Side-chain swaps in a minibinder against yeast glutathione S-transferase 2

The target was glutathione S-transferase 2 from Saccharomyces cerevisiae.

Target sequence: MNGRGFLIYNGGEKMKQKMIIYDTPAGPYPARVRIALAEKNMLSSVQFVRINLWKGEHKKPEFLAKNYSGTVPVLELDDGTLIAECTAITEYIDALDGTPTLTGKTPLEKGVIHMMNKRAELELLDPVSVYFHHATPGLGPEVELYQNKEWGLRQRDKALHGMHYFDTVLRERPYVAGDSFSMADITVIAGLIFAAIVKLQVPEECEALRAWYKRMQQRPSVKKLLEIRSKSS

Starting binder sequence: GKVAKKLAEILAGYTEEEREEAGELAVKFYLFVLGDGEYLSEEQLEKLLEAFKNADPDIFDELFDEDDEDDLIFLKWLIKVAKSVRE

In silico complex, binder last:
């Protein structure tokens, strides 16, 4: 039996929580959770199970039983509890050590981090995803059964607008939600990783966003992720 | 085979820059969808880039067997990737 898991406290007692994550190693949404795990020094505590997106494994009944939405990543706990959605998974793992560094400690921190994280999803990451699925070949013919190119191109434009917005934010602060790195930064990183996959470049005039992204790529958590993707190429 | 030749013919009508763009896009899409070399090795991905750059049907035929259902589907997908460069 492997010794994977993360020690947690429950009523003052230490216990080992084993975690399984169903994902794809190169995926931008799974990258959010992998970066979060690395920031919390928990990567070695997780068993990853690959889901083949090309073959539509995420759309089959067995996977839909784990996650109604048919998306990766999904976290499975020892008791069989299944948690989907990157924000939800990040909240769980950030809280495990009792020191939430990514999701906020105070009500104000939580509110601002969650607002900016949601903005990054809605205005950047998700629009890039819609562009990929609707206006590019996407995941291939077995998965992309319906595509609306006009809608995909509008979402590309929305993502560019989102890049300009985060550029304005980062002119005023060192990180997306304030003075510290948070899950909001992770979501913008994922959006830019996905944008690069589809050859959607950050505009040259977005100097603050470009400079911030360069700094993010030097973080051990992000560097480790990018090294994995580079070796796969 | 037929699909490899069709892809090479499309690419032959492209500029060198367009062929390089199509090859880079194909590899990025592959890595996103399949990852870590489960379907193509690193060496095979380098050959894929070369096939795009040179519009070379012989390299596509070396990489893919059109009697294999997965290879045939993947080649047809690569045609869509190549065409997306000129959208």
């Amino acid at each position: 039996m492997n010794g994977r898991g993360f020690l947690i406290y429950n009523g003052g007692e230490k216990m080992k929580q084993k975690m399984i994550i169903y994902d794809t190693p190169a995926g931008p949404y799974p990258a959010r959770v992998r970066i979060a795990l690395a920031e919390k020094n928990m990567l070695s505590s997780v068993q990853f199970v690959r889901i083949n997106l090309w073959k539509g494994e995420h759309k089959k009944p067995e996977f839909l039983a784990k996650n109604y939405s048919g998306t990766v990543p999904v976290l499975e706990l020892d008791d069989g509890t299944l948690i989907a959605e990157c924000t939800a998974i990040t909240e769980y793992i950030d809280a495990l050590d009792g020191t939430p560094t990514l999701t906020g400690k105070t009500p104000l921190e939580k509110g601002v981090i969650h607002m900016m994280n949601k903005r990054a999803e809605l205005e950047l990451l998700d629009p890039v995803s819609v562009y990929f699925h609707h206006a590019t070949p996407g995941l291939g013919p077995e998965v992309e059964l319906y595509q609306n190119k006009e809608w995909g191109l509008r979402q590309r434009d929305k993502a560019l607008h989102g890049m300009h917005y985060f550029d304005t934010v980062l002119r005023e602060r060192p990180y997306v939600a304030g003075d510290s790195f948070s899950m909001a930064d992770i979501t913008v990183i994922a959006g830019l990783i996905f944008a690069a996959i589809v050859k959607l470049q950050v505009p040259e005039e977005c100097e603050a966003l470009r400079a911030w992204y360069k700094r993010m790529q030097q973080r051990p958590s992000v560097k480790k992720l990018l090294e994995i993707r580079s070796k796969s190429s | 085979g037929k699909v490899a030749k069709k892809l090479a013919e499309i690419l032959a009508g492209y500029t060198e820059e367009e062929r390089e763009e199509a090859g880079e896009l194909a590899v990025k899409f592959y890595l996103f969808v399949l990852g870590d070399g489960e379907y193509l090795s690193e060496e095979q991905l380098e050959k894929l880039l070369e096939a795009f750059k040179n519009a070379d049907p012989d390299i596509f035929d070396e990489l893919f067997d059109e009697d294999d259902e997965d290879d045939l589907i993947f080649l047809k997908w690569l045609i869509k990737v190549a065409k997306s460069v000129r959208e």

Every structure here was predicted, and every binding outcome was inferred from those structures rather than measured.

The first mutant carried Glu42→Asp in helix 3 of the binder. The starting design, our initial reference, could not be placed reliably on the target, so Glu42 had no assignable partners. The swap seemed to diminish predicted affinity. The mutant could not be placed either, leaving no contacts to explain the result.

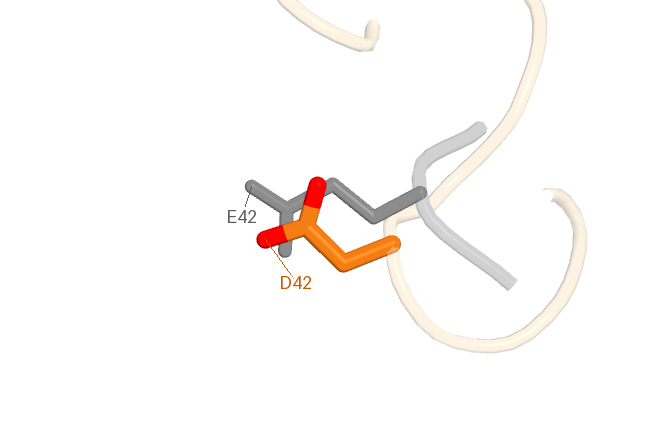
Glu42→Asp, with the old binder laid onto the new pose, the old side chain gray and the new one orange; target residues, otherwise blue, are too distant to be drawn. Throughout, dashed lines are the polar contacts of just the one model drawn; a bond that most other predictions lack is treated as absent in the text.

Phe32→Tyr added a hydroxyl to a ring in binder helix 2 whose partners were likewise unknown. With this swap, the binder was predicted to hold the target about as before. Its position stayed uncertain, and Phe32 was retained.

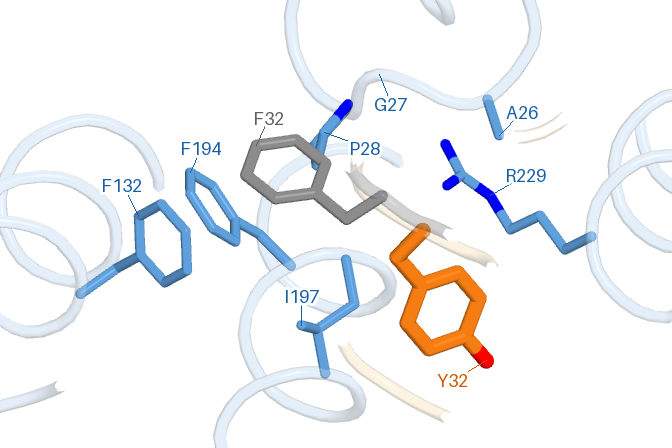
Phe32→Tyr, with target residues including Pro28, Phe132, Phe194 and Ile197.

Next came Phe29→His and Val33→Tyr in helix 2, with Asp36→Glu in the following loop, all at positions without defined contacts. Against the target, this mutant was predicted to perform worse than the reference. It found no convincing binding mode, and the three effects could not be separated.

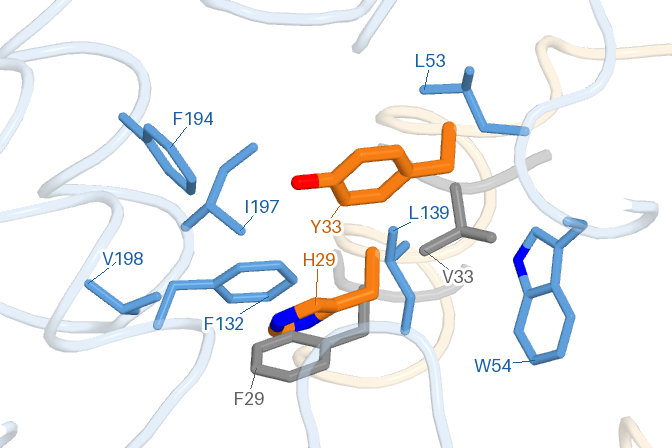
Val33→Tyr and Phe29→His, with target residues including Trp54, Phe132 and Ile197.

Glu42→Asn was combined with Trp77→Tyr and Val81→Tyr in helix 5, again with no trustworthy picture of what the old residues touched. Together they appeared to lower the computed affinity. The complex remained unsettled and offered no structural reason.

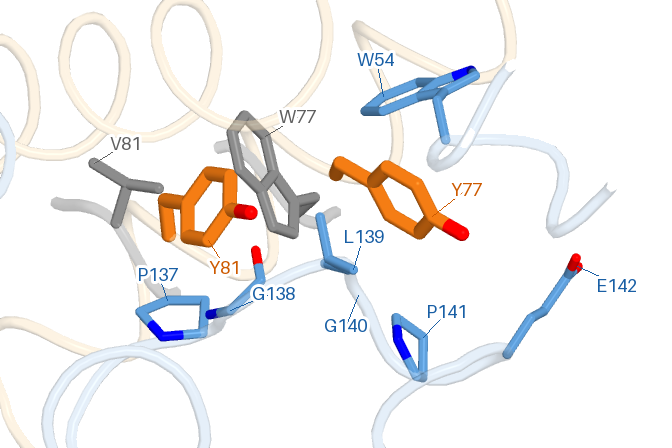
Trp77→Tyr and Val81→Tyr, with target Trp54 and the loop from Pro137 to Glu142.

Val33→Ile, Ile73→Ala and Ser84→Trp enlarged two side chains and trimmed another, still on the unplaced starting design. With these in, the binder was expected to bind more loosely. No dependable pose emerged to show which swap was responsible.

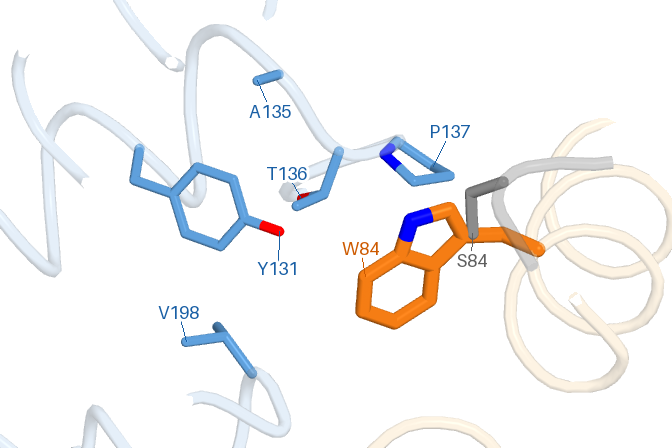
Ser84→Trp, with target Tyr131, Ala135, Thr136, Pro137 and Val198.

Val81→Ile added a single carbon in helix 5, where the valine had no established partner. In the predictions, this mutant performed better than the reference and replaced it. The binder now had a credible pose, with Ile81 resting against target Pro137. The longer aliphatic side chain plausibly made a better nonpolar contact with the proline ring. The bulkier tyrosine had brought no gain here, although it came with other swaps.

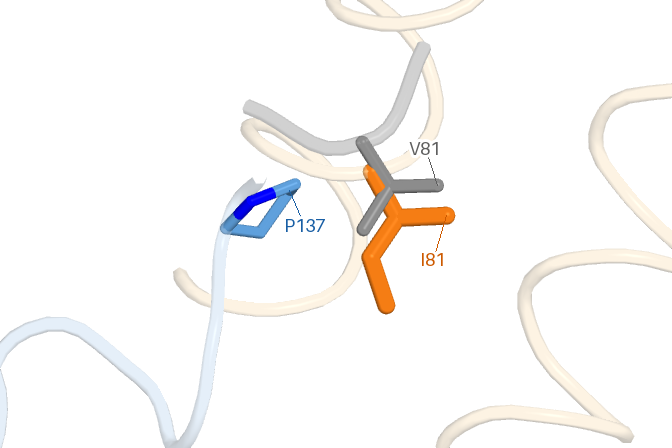
Val81→Ile beside target Pro137.

On the Ile81 background, helix 2 received Leu25→Gln, Phe32→Met and Val33→Ile. Leu25 had only grazed target Ile197. Phe32 had lain among target Gly27, Pro28, Phe132, Phe194 and Ile197, and Val33 against target Trp54 and Leu139. The combination seemed to enhance predicted affinity, and all three swaps were carried forward.

Gln25 hydrogen-bonded to the backbone of target Ile197 and leaned on Lys199. Met32 kept the phenylalanine's partners except Gly27, while Ile33 added target Leu53 to those of the valine. Binder Phe29 lost its contact with target Gly138. An amide able to pair with the backbone and fuller coverage of the nonpolar surface around Trp54 were both plausible contributors, but no swap could be credited individually.

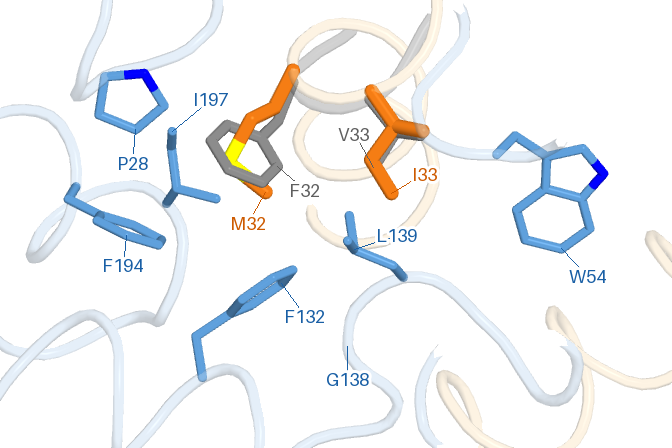
Phe32→Met and Val33→Ile, with target residues including Pro28, Trp54, Phe132, Leu139 and Phe194.

Met32→Tyr then put a ring where the methionine had nestled among target Pro28, Phe132, Phe194 and Ile197. The resulting binder was predicted to bind much as before, and the reference kept Met32.

The pose shifted, however. Tyr32 met target Ile197 and Arg229, binder Ile33 picked up target Phe132 and Ile197, and binder Leu31 reached target Ser233. Binder Glu21 and Gln25 stopped packing against target Lys199, and Gln25 gave up its hydrogen bond. The gains and losses may have roughly cancelled, with Ile33 covering part of the surface that residue 32 had left.

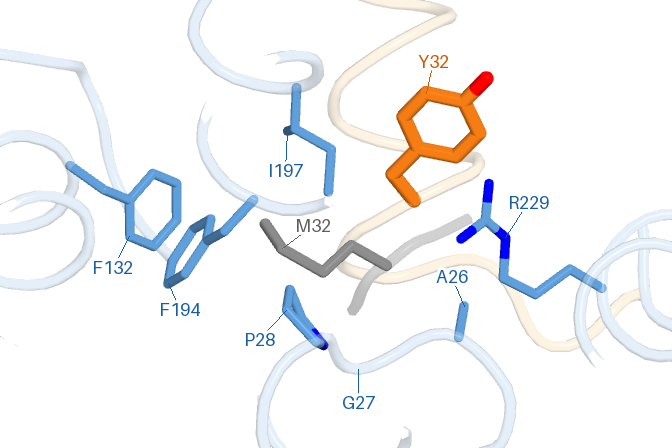
Met32→Tyr, with target residues including Pro28, Phe132, Ile197 and Arg229.

Another mutant combined Glu38→Trp, Trp77→Ala and Val85→Gln. Glu38, in a binder loop, had formed a salt bridge with target Arg50. Trp77 had packed against target Trp54 and hydrogen-bonded to the backbone of Gly138, while Val85 had just brushed target Lys199. This mutant was computed to perform far worse than the reference, and it no longer had a reliable pose. Removing both a charge pair and an indole that supplied packing and a hydrogen bond was a likely cause, though the cost of each remained unknown.

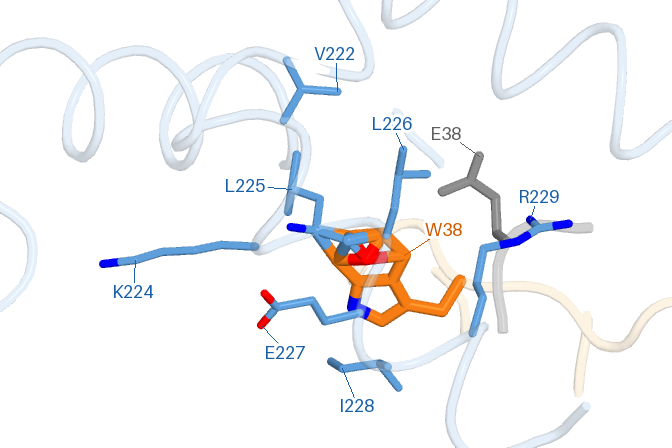
Glu38→Trp, with the old binder laid onto the new pose and target residues including Val222, Leu225 and Arg229.

Gln25→Leu and Phe29→Trp were tried with Leu49→Lys in helix 3. Gln25 had engaged the target's Ile197 backbone and Lys199, Phe29 had sat against target Phe132, Thr136 and Ile197, and Leu49 had made a glancing contact with target Ser232. The set seemed to weaken modelled affinity and was dropped.

The binder's placement became uncertain. Leucine could not make the glutamine's side-chain hydrogen bond, but an earlier reference had docked with Leu25, so crowding by the larger Trp29 or the new charge at 49 may also have mattered.

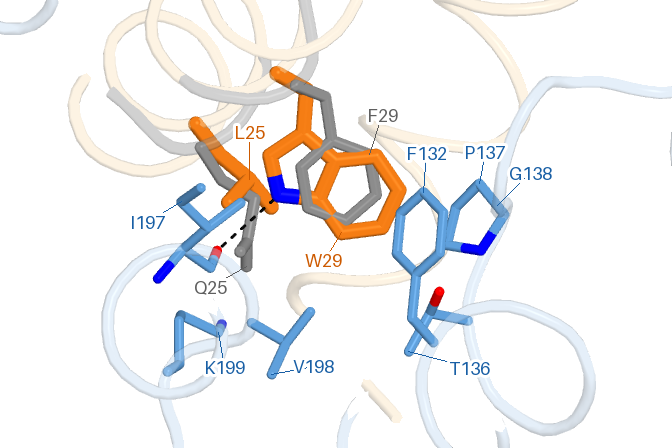
Phe29→Trp and Gln25→Leu, with target residues including Phe132, Thr136, Ile197 and Lys199.

Leu49→Lys appeared again with Phe29→Met and Phe74→Ile. Leu49 had scarcely reached target Ser232, whereas Phe29 had spanned target Phe132, Thr136 and Ile197, and Phe74 in helix 5 had touched target Trp54. Once these swaps were made, the binder was predicted to bind more loosely, so the reference stood.

Met29 retained only Phe132, Ile74 still met Trp54, and Lys49 skimmed target Ser233. Binder Asp36 gained a salt bridge to target Lys231, and binder Tyr39 packed against target Trp54 and hydrogen-bonded to Lys55. Meanwhile binder Glu21, Met32 and Ile33 lost their packing with target Lys199, Phe194 and Leu53, respectively. The new contacts apparently did not repay the thinner packing along helix 2, although Lys49, common to both of these mutants, could not be excluded as a cause.

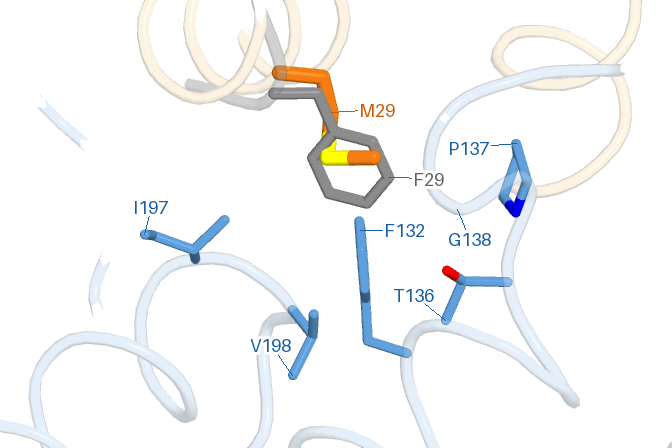
Phe29→Met, with target residues including Phe132, Thr136, Ile197 and Val198.

Glu42→Asp was then tested alone on the current reference, where Glu42 had no persistent contact with the target. The mutant was predicted to perform on par with the reference and was not adopted. Asp42 lay against target Lys231 and formed a salt bridge with it, and binder Asp36 paired with the same lysine. Such pairs near the end of a chain may be worth little, since water competes well for the charges.

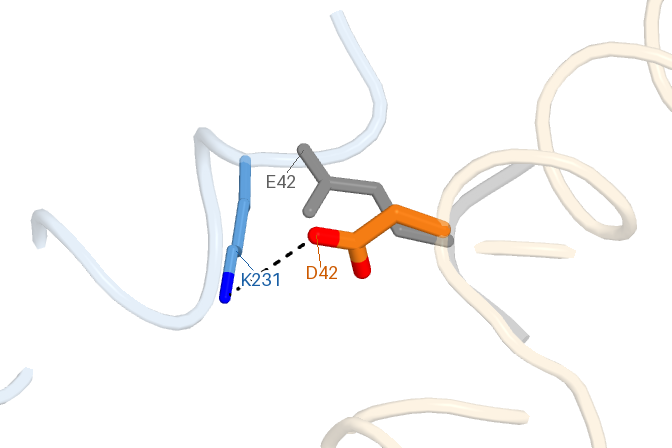
Glu42→Asp beside target Lys231.

Glu42→Asp was next paired with Ser84→Trp. Glu42 had lacked a regular partner, and Ser84 in helix 5 had touched only target Pro137. The pair seemed to enhance predicted affinity greatly, and this mutant became the reference.

Trp84 spread across target Thr136, Pro137, Val198 and Lys199, while Asp42 hardly reached Lys231. The backbone of binder Val85 gained a hydrogen bond to target Lys199, and binder Glu21 and Lys28 lost their packing against target Lys199 and Ile197, respectively. Since Asp42 alone had made little difference, the tryptophan most likely drove the gain, its broad indole bridging two stretches of the target. The same swap had been part of a losing mutant on the starting design, so its benefit may have depended on keeping Ile73 or on the swaps adopted since.

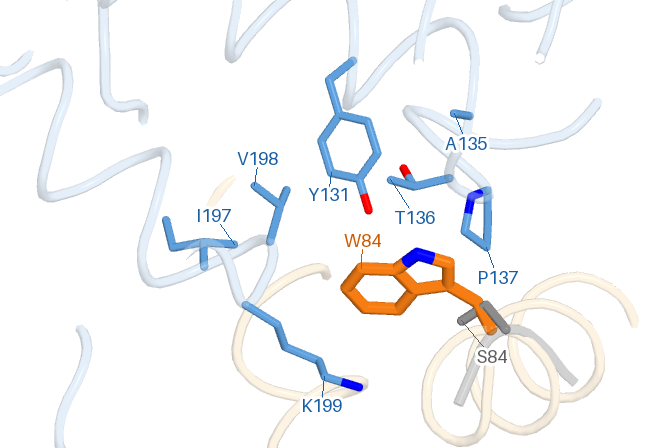
Ser84→Trp, with target residues including Thr136, Pro137, Val198 and Lys199.

Met32→Phe was combined with Gly35→Met in the loop after helix 2. Met32 had contacted target Pro28, Phe132, Phe194 and Ile197, and Gly35 had lightly touched target Arg50. With both swaps, the binder was expected to bind far more loosely, and they were discarded. The complex could no longer be modelled with confidence. Because Phe32 had fitted this patch in an earlier reference, suspicion fell on the loss of glycine, which may have given the loop a needed turn or clearance, but that swap was never tested alone.

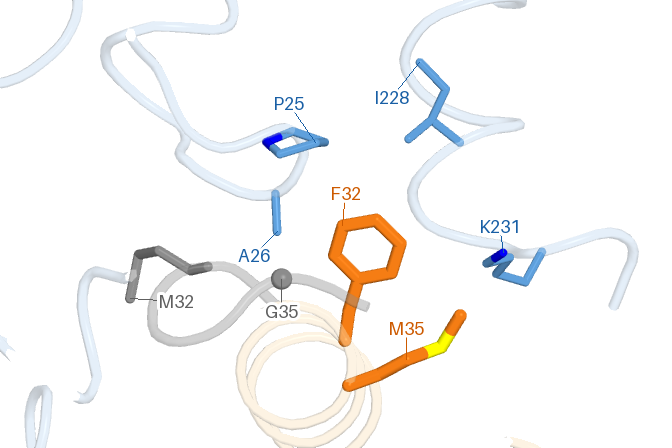
Met32→Phe and Gly35→Met, with the old binder laid onto the new pose and target Pro25, Ala26, Ile228 and Lys231.

The best design overall carried Leu25→Gln, Phe32→Met, Val33→Ile, Glu42→Asp, Val81→Ile and Ser84→Trp. It was predicted to perform far better than the start, with a confidently modelled interface.

Final binder sequence: GKVAKKLAEILAGYTEEEREEAGEQAVKFYLMILGDGEYLSDEQLEKLLEAFKNADPDIFDELFDEDDEDDLIFLKWLIKIAKWVRE

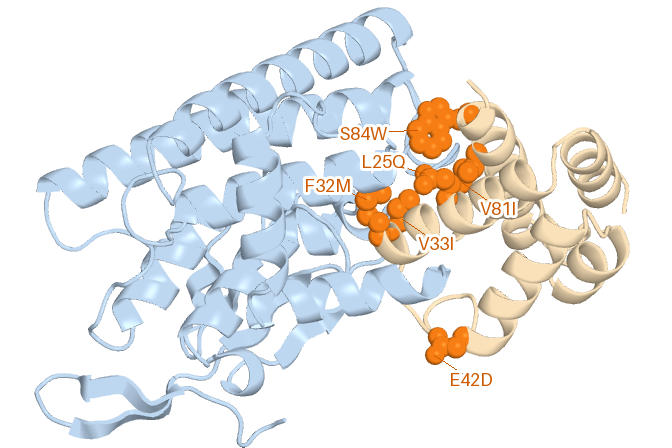
The whole final complex, with the target pale blue, the binder pale orange and the side chains that differ from the start as orange spheres.

For this target, the predictions favored broad nonpolar packing from two binder helices. On helix 2, that meant Phe29 and Met32 against the target patch around Phe132 and Ile197, with tyrosine tolerated at 32, and aliphatic Ile33 and Leu34 against target Trp54. On helix 5, it meant Ile73, Phe74 and Trp77 around that same Trp54, with Trp77 also bonding to the target's Gly138 backbone. The best-supported gains were isoleucine at 81 against target Pro137 and a large aromatic at 84 reaching from that proline to Val198 and Lys199.

Polar residues completed the favored interface. Binder Gln25 and the Val85 backbone met target Lys199, while binder Glu21, Glu38, Asp70 and Glu87 paired with target Lys199, Arg50, Lys55 and Lys149, respectively. Extra salt bridges to target Lys231 brought no clear predicted benefit. The predictions argued against replacing binder Phe29, Gly35 or Glu38, or cutting Ile73 or Trp77 down to alanine, although each of these warnings came from mutants with more than one swap.